# Designing a Nanobody Against a DUF3892 Domain: A Worked Series

One aspartate gives this binding site much of its character. It sits on a strand of the target, a negative charge beside greasy and aromatic neighbours, and two separate loops of the starting binder reach for it. Keep it in mind while guessing what each mutation does.

The target is a bacterial DUF3892 domain-containing protein, possibly one domain of a longer chain. The binder is a nanobody, a single antibody domain that grips with three loops, CDR1, CDR2 and CDR3. Every structure and every outcome here is computed; nothing has been measured.

Target sequence: MYLERERIVKVRRDNHGRIVEFMTDKGSVYDVEMAKEAITNDLITNAELYKGKDGLMHIKSLNDNTIYSSFDEMEEF

Starting binder sequence: QVQLQESGGGLVQAGGSLKLSCTASGLTISNYAMGWFRQIARKKREFVASISLFRGRTNYLDSVKGRFIISRDDAKNTLYLQMNSLKPEDTAVYYCAAGRPGSRLSEPEVYQYWGQGTQVTVSS

Predicted structure:
Amino acid sequence: MYLERERIVKVRRDNHGRIVEFMTDKGSVYDVEMAKEAITNDLITNAELYKGKDGLMHIKSLNDNTIYSSFDEMEEF
Amino acid sequence: QVQLQESGGGLVQAGGSLKLSCTASGLTISNYAMGWFRQIARKKREFVASISLFRGRTNYLDSVKGRFIISRDDAKNTLYLQMNSLKPEDTAVYYCAAGRPGSRLSEPEVYQYWGQGTQVTVSS
């Protein structure tokens, strides 16, 4: 069975402004660790992992030529 | 077409054990998050246990933690629920479900496919 790829469209942040959850156009909600797994498995179209200066993997948005492609511009939930 | 079929239910005395199985056809369970829910007559379905698609992260209803164990055998395309130290309050119809990957697996809305259920009855 093929799982359709999903696009992140909303984010949820904690009291310090850090993203703690992602919501997709299919209605899935991922916490940070599950989002990393989904990106690793090529299920998310508009995000990638990068290694930060702390040596840890982080999530950044990709410009996919749609309106609000950056996490900073996305609606919060 | 997708089908989830539960089995292993029955009548058991309090303190006993049962192992439920859920065999899938028309889908490959290794591509899905999987969960068990239960329903007592005329009440909403209650979350029991889930196992995530990635890394096998499990989650349990507080009242079953330490007594119930969810597991999956991808080679048999089968989800399991080992139920130990059963209590009369565990009496319900148990449903397996398959859903999109994600973190909110205690919510029934995230599950796309459901089985028909298997009755578990725990006598005191």
């Amino acid at each position: 069975m093929y799982l359709e790829r999903e696009r992140i469209v909303k984010v949820r942040r904690d009291n310090h402004g850090r993203i703690v959850e992602f919501m997709t156009d299919k209605g899935s909600v991922y916490d940070v660790e599950m989002a990393k797994e989904a990106i690793t498995n090529d299920l998310i179209t508009n995000a990638e992992l990068y290694k930060g200066k702390d040596g840890l993997m982080h999530i950044k948005s990709l410009n996919d030529n749609t309106i609000y492609s950056s996490f900073d511009e996305m609606e919060e939930f | 077409q997708v089908q989830l079929q539960e089995s292993g239910g029955g009548l058991v005395q309090a303190g006993g054990s049962l192992k439920l199985s859920c065999t899938a056809s028309g889908l490959t369970i290794s591509n899905y998050a999987m969960g068990w829910f239960r329903q007592i007559a005329r009440k909403k379905r209650e979350f029991v246990a889930s196992i995530s698609l990635f890394r096998g992260r499990t989650n349990y209803l507080d009242s079953v933690k330490g007594r119930f164990i969810i597991s999956r055998d991808d080679a048999k395309n089968t989800l399991y629920l080992q139920m130990n130290s059963l209590k009369p309050e565990d009496t319900a119809v148990y449903y397996c479900a398959a859903g999109r990957p994600g973190s909110r697996l205690s919510e029934p809305e995230v599950y796309q496919y459901w089985g028909q259920g298997t009755q578990v009855t725990v006598s005191s």

Both chains are numbered sequentially from their first residue, not by an antibody numbering scheme.

The aspartate is target Asp31. In the starting model, binder Arg57 (CDR2) forms a salt bridge with it, and binder Ser103 (CDR3) hydrogen-bonds to it. Around it lie target strand residues Glu21 and Gly27 to Tyr30, helix residues Met34, Glu37 and Ala38, and the loop residues Leu3, Glu4, Glu6, Lys26 and Leu43. Binder Phe54 (CDR2) packs against the helix and Leu43, while binder Arg100 (CDR3) pairs with Glu6.

The starting binder is the first baseline. A variant predicted to bind better replaces it; otherwise the baseline stays.

## 1. Ser103Pro

Binder Ser103, in CDR3, shares a backbone-to-backbone hydrogen bond with target Val29, hydrogen-bonds to Asp31 and packs on Tyr30 and Asp31. Does binding survive Ser103Pro intact?

Prediction: No, it weakens greatly, and the baseline stays. The model finds no dependable placement for the variant. Proline has neither a hydroxyl nor a backbone N-H, so the likely cost is some of serine's hydrogen bonding.

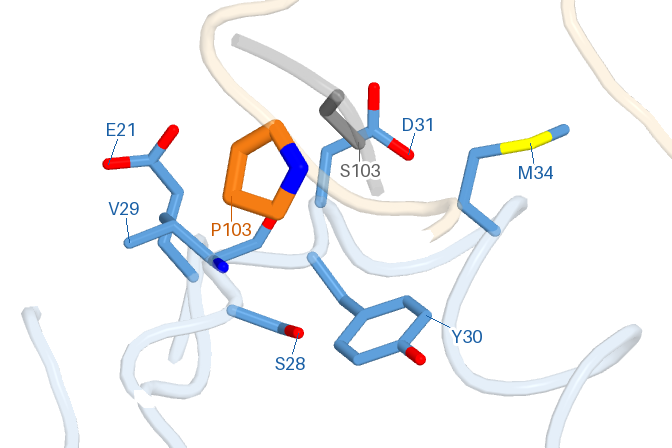
Close-up of Ser103Pro laid onto the baseline's pose, old side chain gray, new one orange, and target residues including Val29, Tyr30 and Asp31 blue. The close-ups each come from a single predicted structure, whose polar contacts are dashed; the discussion ignores those that don't recur across predictions.

## 2. Ser103Tyr

The same serine, with the same contacts to target Val29, Tyr30 and Asp31, now becomes a large aromatic residue. Kindly let me know what you would expect Ser103Tyr to do to the strength of binding, if anything.

Prediction: Probably weaken it, and by a wide margin; the baseline is unchanged. Again no reliable docked arrangement emerges. Tyrosine keeps a hydroxyl but is far bulkier than serine, so size is the likelier problem.

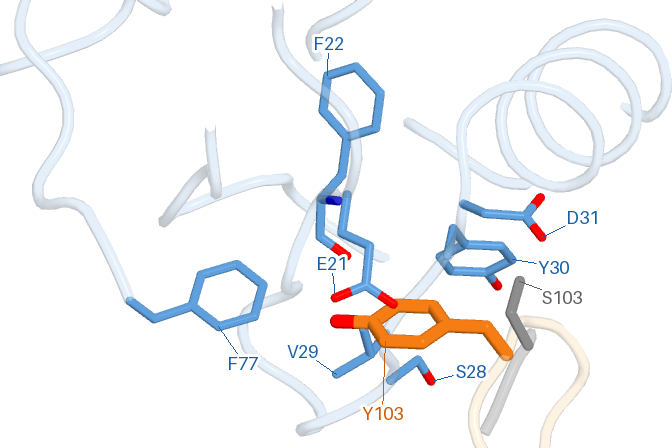
Close-up of Ser103Tyr laid onto the baseline's pose, with target residues including Val29, Tyr30 and Asp31.

## 3. Arg55Phe + Gly102Asp

Two mutations arrive together. Binder Arg55, in CDR2, forms salt bridges with target Glu33 and Glu37 and packs on Glu37. Binder Gly102, in CDR3, makes only slight contact with Val29, Tyr30 and Met34. Does Arg55Phe + Gly102Asp reduce binding to the target?

Prediction: No, it increases it, and the double variant becomes the new baseline. Phe55 still packs on Glu37, without the salt bridges. Asp102 packs on Ser28 and Val29, and its side chain hydrogen-bonds to the backbone of Val29. Nearby, binder Arg104 gives up its salt bridge with Glu21 but moves away from like-charged Arg12 and hydrogen-bonds to the backbone of Gly27. Asp102's new hydrogen bond probably helps, though the pair was tested only together and neither mutation can claim the gain.

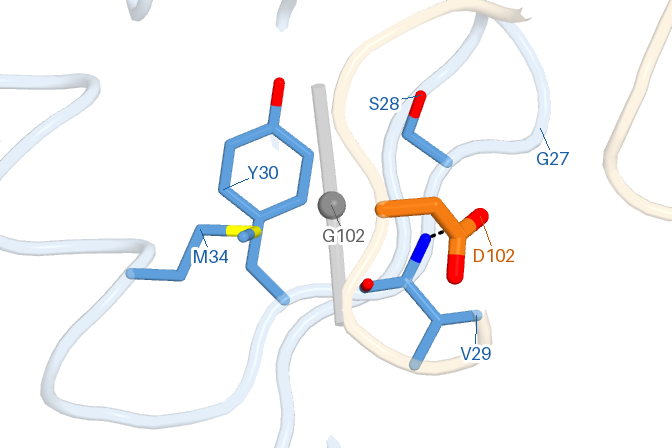
Close-up of Gly102Asp, with target residues Gly27, Ser28, Val29, Tyr30 and Met34.

## 4. Arg100Pro + Ser103Thr

In the new baseline, binder Arg100 (CDR3) has a salt bridge with target Glu6, packs on Glu6 and Lys26, and hydrogen-bonds to the backbone of Glu4. Ser103 keeps its backbone pairing with Val29, a side-chain hydrogen bond to the backbone of Asp31, and its packing on Tyr30 and Asp31. Does Arg100Pro + Ser103Thr render the binder less effective at binding the target?

Prediction: Yes, much less effective, so the baseline holds. The model cannot settle on a pose. Proline has no charge to offer Glu6, a plausible loss, but the test does not show how much of the damage belongs to threonine.

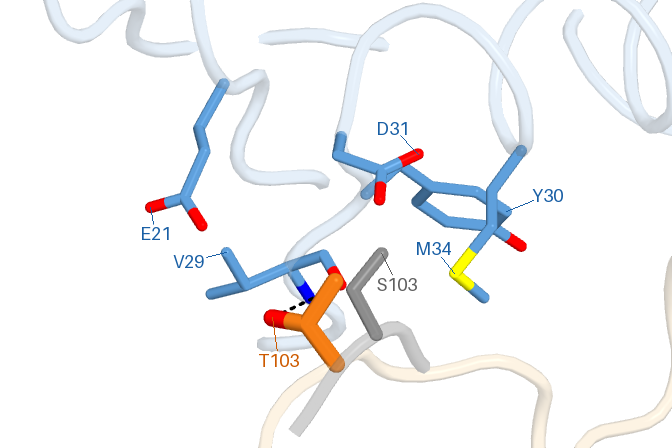
Close-up of Ser103Thr, with target residues Glu21, Val29, Tyr30, Asp31 and Met34.

## 5. Arg100Gln + Arg104Phe

Arg100 starts from the same contacts with target Glu4, Glu6 and Lys26. Binder Arg104, also in CDR3, hydrogen-bonds to the backbone of Gly27 and packs on Val29. What is the expected binding outcome of Arg100Gln + Arg104Phe?

Prediction: Probably diminished binding, and severely so; neither mutation is kept. No convincing complex forms. Both replacements remove a positive charge from a binder facing several target glutamates, which may be the shared fault, but their separate effects are unknown.

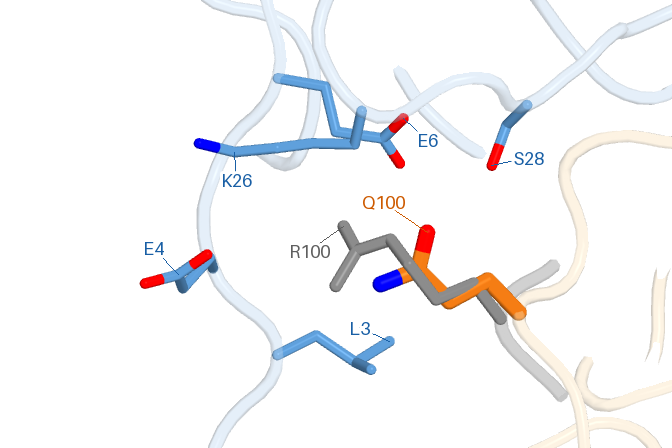
Close-up of Arg100Gln laid onto the baseline's pose, with target residues Leu3, Glu4, Glu6, Lys26 and Ser28.

## 6. Ser103Pro, on the current baseline

This mutation returns in a changed setting, with Phe55 and Asp102 now in place. Ser103 still pairs with the backbone of target Val29, hydrogen-bonds to the backbone of Asp31 and packs on Tyr30 and Asp31. I'd be much obliged if you could tell me whether Ser103Pro improves the affinity of this binder for the target.

Prediction: No, affinity drops sharply, and the baseline stays put. The docked position is once more uncertain. The loss of serine's hydrogen bonds remains a likely cost, and the two earlier mutations do not make up for it.

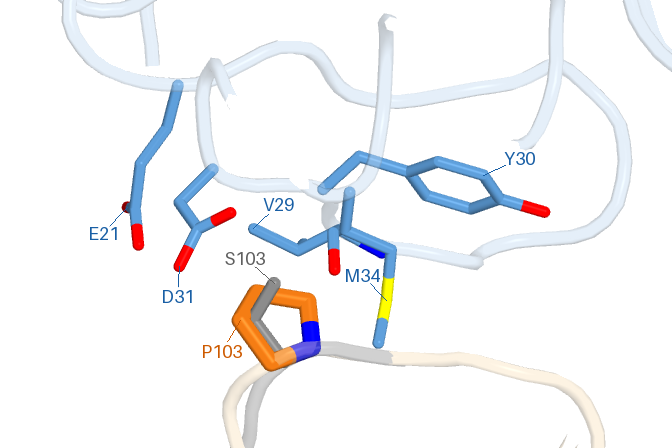
Close-up of Ser103Pro laid onto the current baseline's pose, with target residues Glu21, Val29, Tyr30, Asp31 and Met34.

## 7. Arg104Trp

Binder Arg104 hydrogen-bonds to the backbone of target Gly27 and packs on Val29. Here it changes alone. Does binding survive Arg104Trp intact?

Prediction: No, it weakens dramatically, and arginine remains in the baseline. The model offers no pose worth trusting. Tryptophan is bulky and uncharged, so it is probably a poor stand-in for arginine's long, charged side chain.

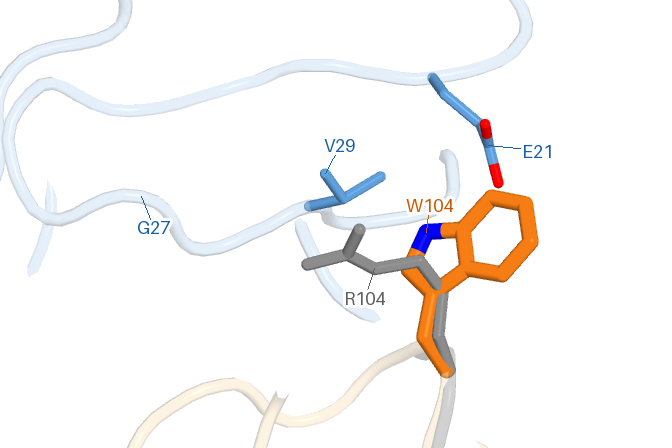
Close-up of Arg104Trp laid onto the baseline's pose, with target residues Glu21, Gly27 and Val29.

## 8. Leu53Met + Ser103Pro

Binder Leu53, in CDR2, only grazes target Leu3. Ser103 has the contacts described in variant 6: Val29, Tyr30 and Asp31. Kindly let me know what you would expect Leu53Met + Ser103Pro to do to the strength of binding, if anything.

Prediction: Probably strengthen it, and both mutations enter the baseline. The whole pose shifts. Pro103 now packs on Val29, Asp31 and Met34, while Met53 only grazes Leu43. Binder Asn31 (CDR1) gains a hydrogen bond to the backbone of Glu4 and packs on that residue, and Arg100 adds packing on Gly27. Some contacts go, including Phe54 on Asn41 and Arg100's hydrogen bond to the backbone of Glu4. Proline's nonpolar ring probably suits Val29 and Met34 in this pose. Since Ser103Pro alone fails on the same baseline, the gain depends on Met53 being present, yet Met53's faint contacts do not explain why.

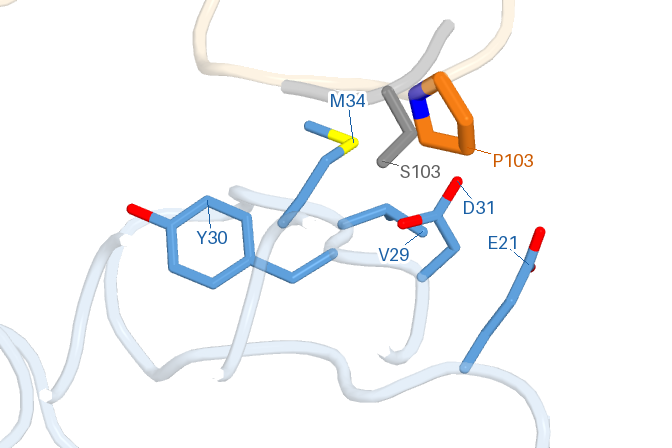
Close-up of Ser103Pro in the double variant, with target residues Glu21, Val29, Tyr30, Asp31 and Met34.

## 9. Arg100Met

In the shifted pose, binder Arg100 has a salt bridge with target Glu6, a hydrogen bond to Ser28, and packing on Lys26, Gly27 and Ser28. Does Arg100Met reduce binding to the target?

Prediction: Yes, it reduces it drastically, and the baseline keeps its arginine. No firm placement survives. Methionine is long enough to reach out but uncharged, so it likely fails to replace the salt bridge with Glu6.

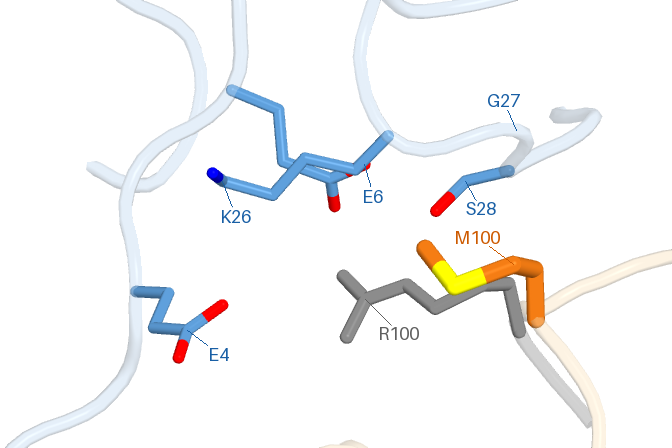
Close-up of Arg100Met laid onto the baseline's pose, with target residues Glu4, Glu6, Lys26, Gly27 and Ser28.

## 10. Ser52Leu

Binder Ser52, in CDR2, has no lasting contact with the target. Does Ser52Leu render the binder less effective at binding the target?

Prediction: No, more effective, and Leu52 joins the baseline. The new side chain packs on target Met34. Elsewhere, Asp102 gains a backbone-to-backbone hydrogen bond with Val29, while Phe54 loses its packing on Ala38. The likely reason is simple: a nonpolar side chain now covers a nonpolar methionine where serine did nothing.

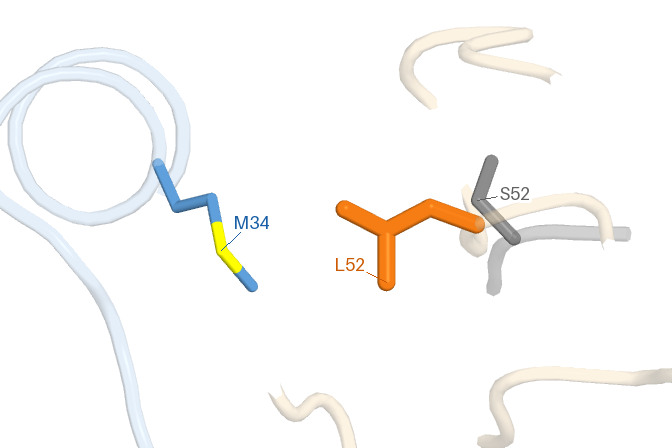
Close-up of Ser52Leu, with target residue Met34.

## 11. Asn31Asp

Binder Asn31, in CDR1, hydrogen-bonds through its side chain to the backbone of target Glu4 and packs on that residue. What is the expected binding outcome of Asn31Asp?

Prediction: Probably diminished binding, by a large margin, leaving the baseline as it was. The model loses its grip on the complex. Aspartate is nearly the same size as asparagine but negatively charged, so repulsion from Glu4 is the probable trouble.

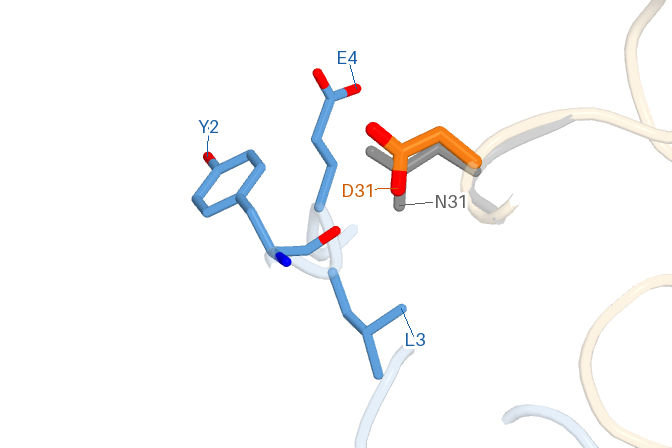
Close-up of Asn31Asp laid onto the baseline's pose, with target residues Tyr2, Leu3 and Glu4.

## 12. Pro103Asp

Binder Pro103, now part of the baseline, packs on target Val29, Asp31 and Met34. I'd be much obliged if you could tell me whether Pro103Asp improves the affinity of this binder for the target.

Prediction: No, affinity drops steeply, and proline stays. No credible pose is found. The mutation sets a negative charge close to Asp31, which would be expected to repel it.

## 13. Asp102Glu

Binder Asp102 holds target Val29 through a backbone-to-backbone hydrogen bond. The mutation keeps the charge and lengthens the side chain. Does binding survive Asp102Glu intact?

Prediction: No, it weakens heavily, and aspartate remains in the baseline. Glu102 merely skims Val29 and Met34, and the backbone hydrogen bond is gone. Binder Ser30 also loses its packing on Met1. With charge unchanged, the extra length is the likely culprit.

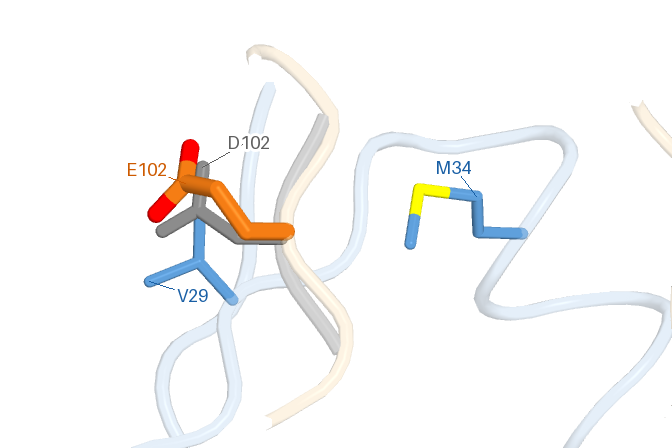
Close-up of Asp102Glu, with target residues Val29 and Met34.

## 14. Arg104Leu

In the current baseline, binder Arg104 forms a salt bridge with target Glu21, although like-charged Arg12 sits close by. Kindly let me know what you would expect Arg104Leu to do to the strength of binding, if anything.

Prediction: Probably weaken it, and badly; the baseline does not move. Leu104 has no stable contact with the target, and Phe54 loses its packing on Leu3. Leucine cannot pair with Glu21, and that loss probably outweighs any relief from being rid of Arg12's repulsion.

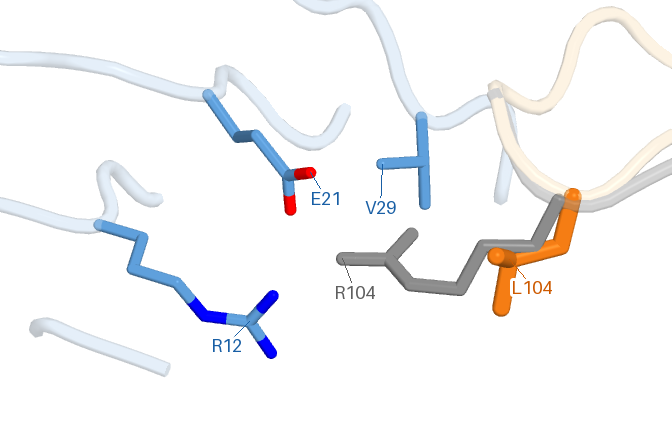
Close-up of Arg104Leu, with target residues Arg12, Glu21 and Val29.

## 15. Phe55Thr + Gln112Asp

Binder Phe55, in CDR2, lies lightly against target Glu37 and Asn41. Binder Gln112, late in CDR3, has no steady contact with the target. Does Phe55Thr + Gln112Asp reduce binding to the target?

Prediction: Yes, it reduces it very markedly, and both original residues are retained. The predicted complex falls apart into uncertainty. Threonine is smaller and lacks the aromatic ring, which may cost some packing, but such light starting contacts do not account for so large a drop, and the two mutations cannot be told apart.

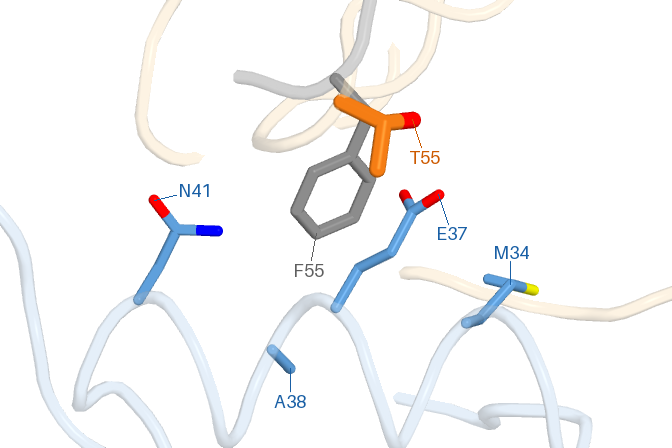
Close-up of Phe55Thr laid onto the baseline's pose, with target residues Met34, Glu37, Ala38 and Asn41.

## 16. Arg100Lys

Binder Arg100 still has its salt bridge with target Glu6, its hydrogen bond to Ser28, and its packing on Lys26, Gly27 and Ser28. This mutation preserves the positive charge. Does Arg100Lys render the binder less effective at binding the target?

Prediction: Yes, far less effective, so the arginine stays. The model gives no secure pose. Charge alone seems insufficient: lysine's single amine offers fewer hydrogen-bonding options than arginine's broader head, which probably matters when Glu6 and Ser28 are engaged together.

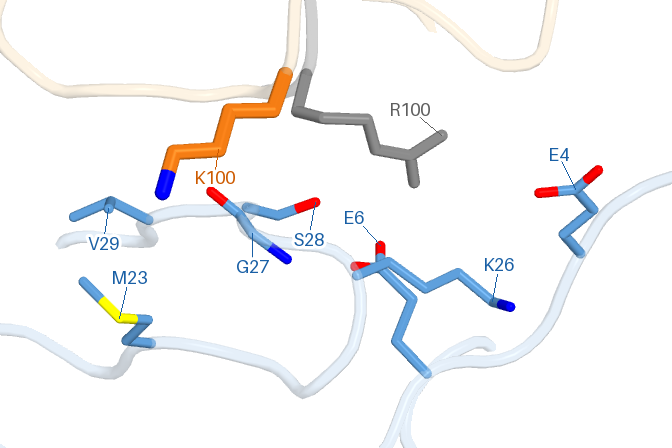
Close-up of Arg100Lys laid onto the baseline's pose, with target residues including Glu4, Glu6, Lys26 and Ser28.

## 17. Pro101Val

Binder Pro101, in CDR3, packs on target Ser28 and Tyr30 and shares a backbone-to-backbone hydrogen bond with Val29. What is the expected binding outcome of Pro101Val?

Prediction: Probably diminished binding, and greatly so; proline keeps its place in the baseline. Val101 retains the backbone hydrogen bond and the packing on Tyr30, but not the contact with Ser28. Phe55 gains packing on Tyr30, while Leu52 loses Met34 and Arg100 loses both its hydrogen bond to Ser28 and its packing there. Valine is nonpolar too, so the harm probably comes through these disturbed neighbours.

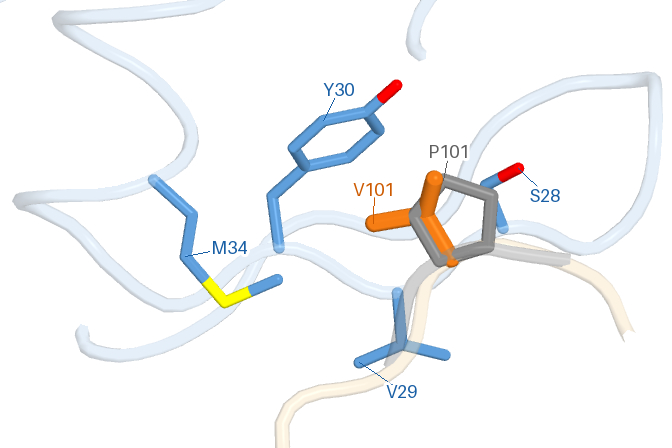
Close-up of Pro101Val, with target residues Ser28, Val29, Tyr30 and Met34.

## 18. Phe54Ile

Binder Phe54, in CDR2, packs on target Leu3 and Leu43. I'd be much obliged if you could tell me whether Phe54Ile improves the affinity of this binder for the target.

Prediction: Yes, affinity improves, and Ile54 enters the baseline. It packs on Leu3 and Leu43 and adds Tyr30. There are losses: Ser30 leaves Met1, Leu52 leaves Met34, and Asp102 gives up its backbone hydrogen bond with Val29. The smaller nonpolar side chain probably fits better among these neighbours, though the contacts alone do not show why that outweighs the losses.

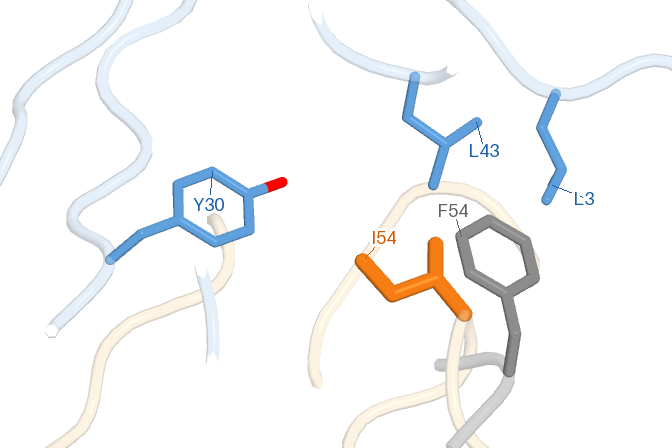
Close-up of Phe54Ile, with target residues Leu3, Tyr30 and Leu43.

## 19. Pro101His

Binder Pro101 still packs on target Ser28 and Tyr30 and shares its backbone hydrogen bond with Val29. Does binding survive Pro101His intact?

Prediction: No, it weakens clearly, though less severely than with valine here, and the baseline keeps its proline. His101 preserves all the old contacts and adds hydrogen bonds, one to Glu6 and one from its own backbone to Ser28. Arg100, however, loses its salt bridge with Glu6 and its hydrogen bond to Ser28, gaining only one to the backbone of Lys26. Histidine probably competes with Arg100 for Glu6, a poor exchange.

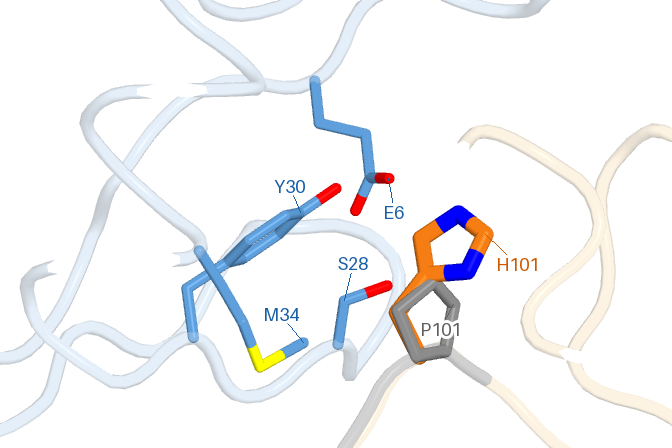
Close-up of Pro101His, with target residues Glu6, Ser28, Tyr30 and Met34.

## The best design

The overall best is the baseline set by variant 18. It differs from the starting binder by Ser52Leu, Leu53Met, Phe54Ile, Arg55Phe, Gly102Asp and Ser103Pro, and its predicted binding is far better than the start's.

Final binder sequence: QVQLQESGGGLVQAGGSLKLSCTASGLTISNYAMGWFRQIARKKREFVASILMIFGRTNYLDSVKGRFIISRDDAKNTLYLQMNSLKPEDTAVYYCAAGRPDPRLSEPEVYQYWGQGTQVTVSS

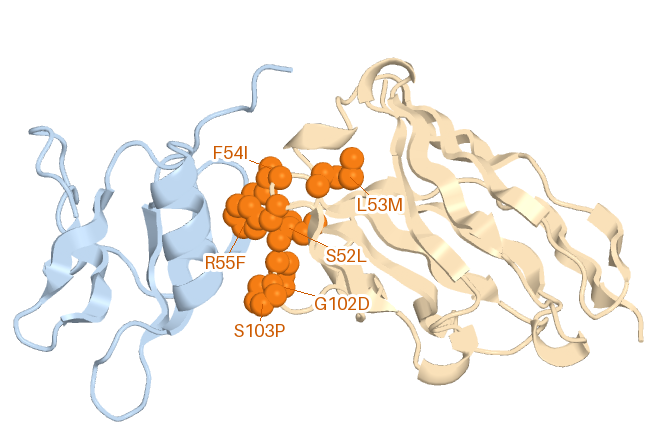
The whole final complex, target pale blue and binder pale orange, with the side chains that differ from the start shown as orange spheres.

## What this target wants from a binder

The predictions favor a CDR3 that lies along target residues 27 to 31 and carries two arginines. Arg100 reaches Glu4, Glu6 and Ser28; methionine and lysine each fail there alone, so the position appears to need arginine itself, not merely length or charge. Arg104 pairs with Glu21, and neither tryptophan nor leucine replaces it.

Between them, position 101 favors proline, which sits on Ser28 and Tyr30 without disturbing Arg100. Position 102 favors the short, acidic aspartate over glutamate, though aspartate's own arrival was tested only alongside Arg55Phe. Position 103 depends on context: proline is predicted to work with Met53 present and to fail without it, while tyrosine and aspartate fail in the settings tried.

CDR2 is expected to do best with nonpolar side chains: leucine at 52, isoleucine at 54 beside Leu3, Tyr30 and Leu43, and phenylalanine at 55 against Met34, Glu37 and Ala38. The case for Phe55 is less certain, because both tests there were paired with another mutation. Arg57, never varied, forms a salt bridge with Glu37 in the final model. In CDR1, Asn31 suits the backbone of Glu4, where aspartate does not.

What to avoid follows from the same map: new negative charge near Glu4 or Asp31, loss of either CDR3 arginine, and any substitution that adds a contact by pulling Arg100 away from Glu6. A mutation is best judged by what its neighbours keep as well as by what it gains.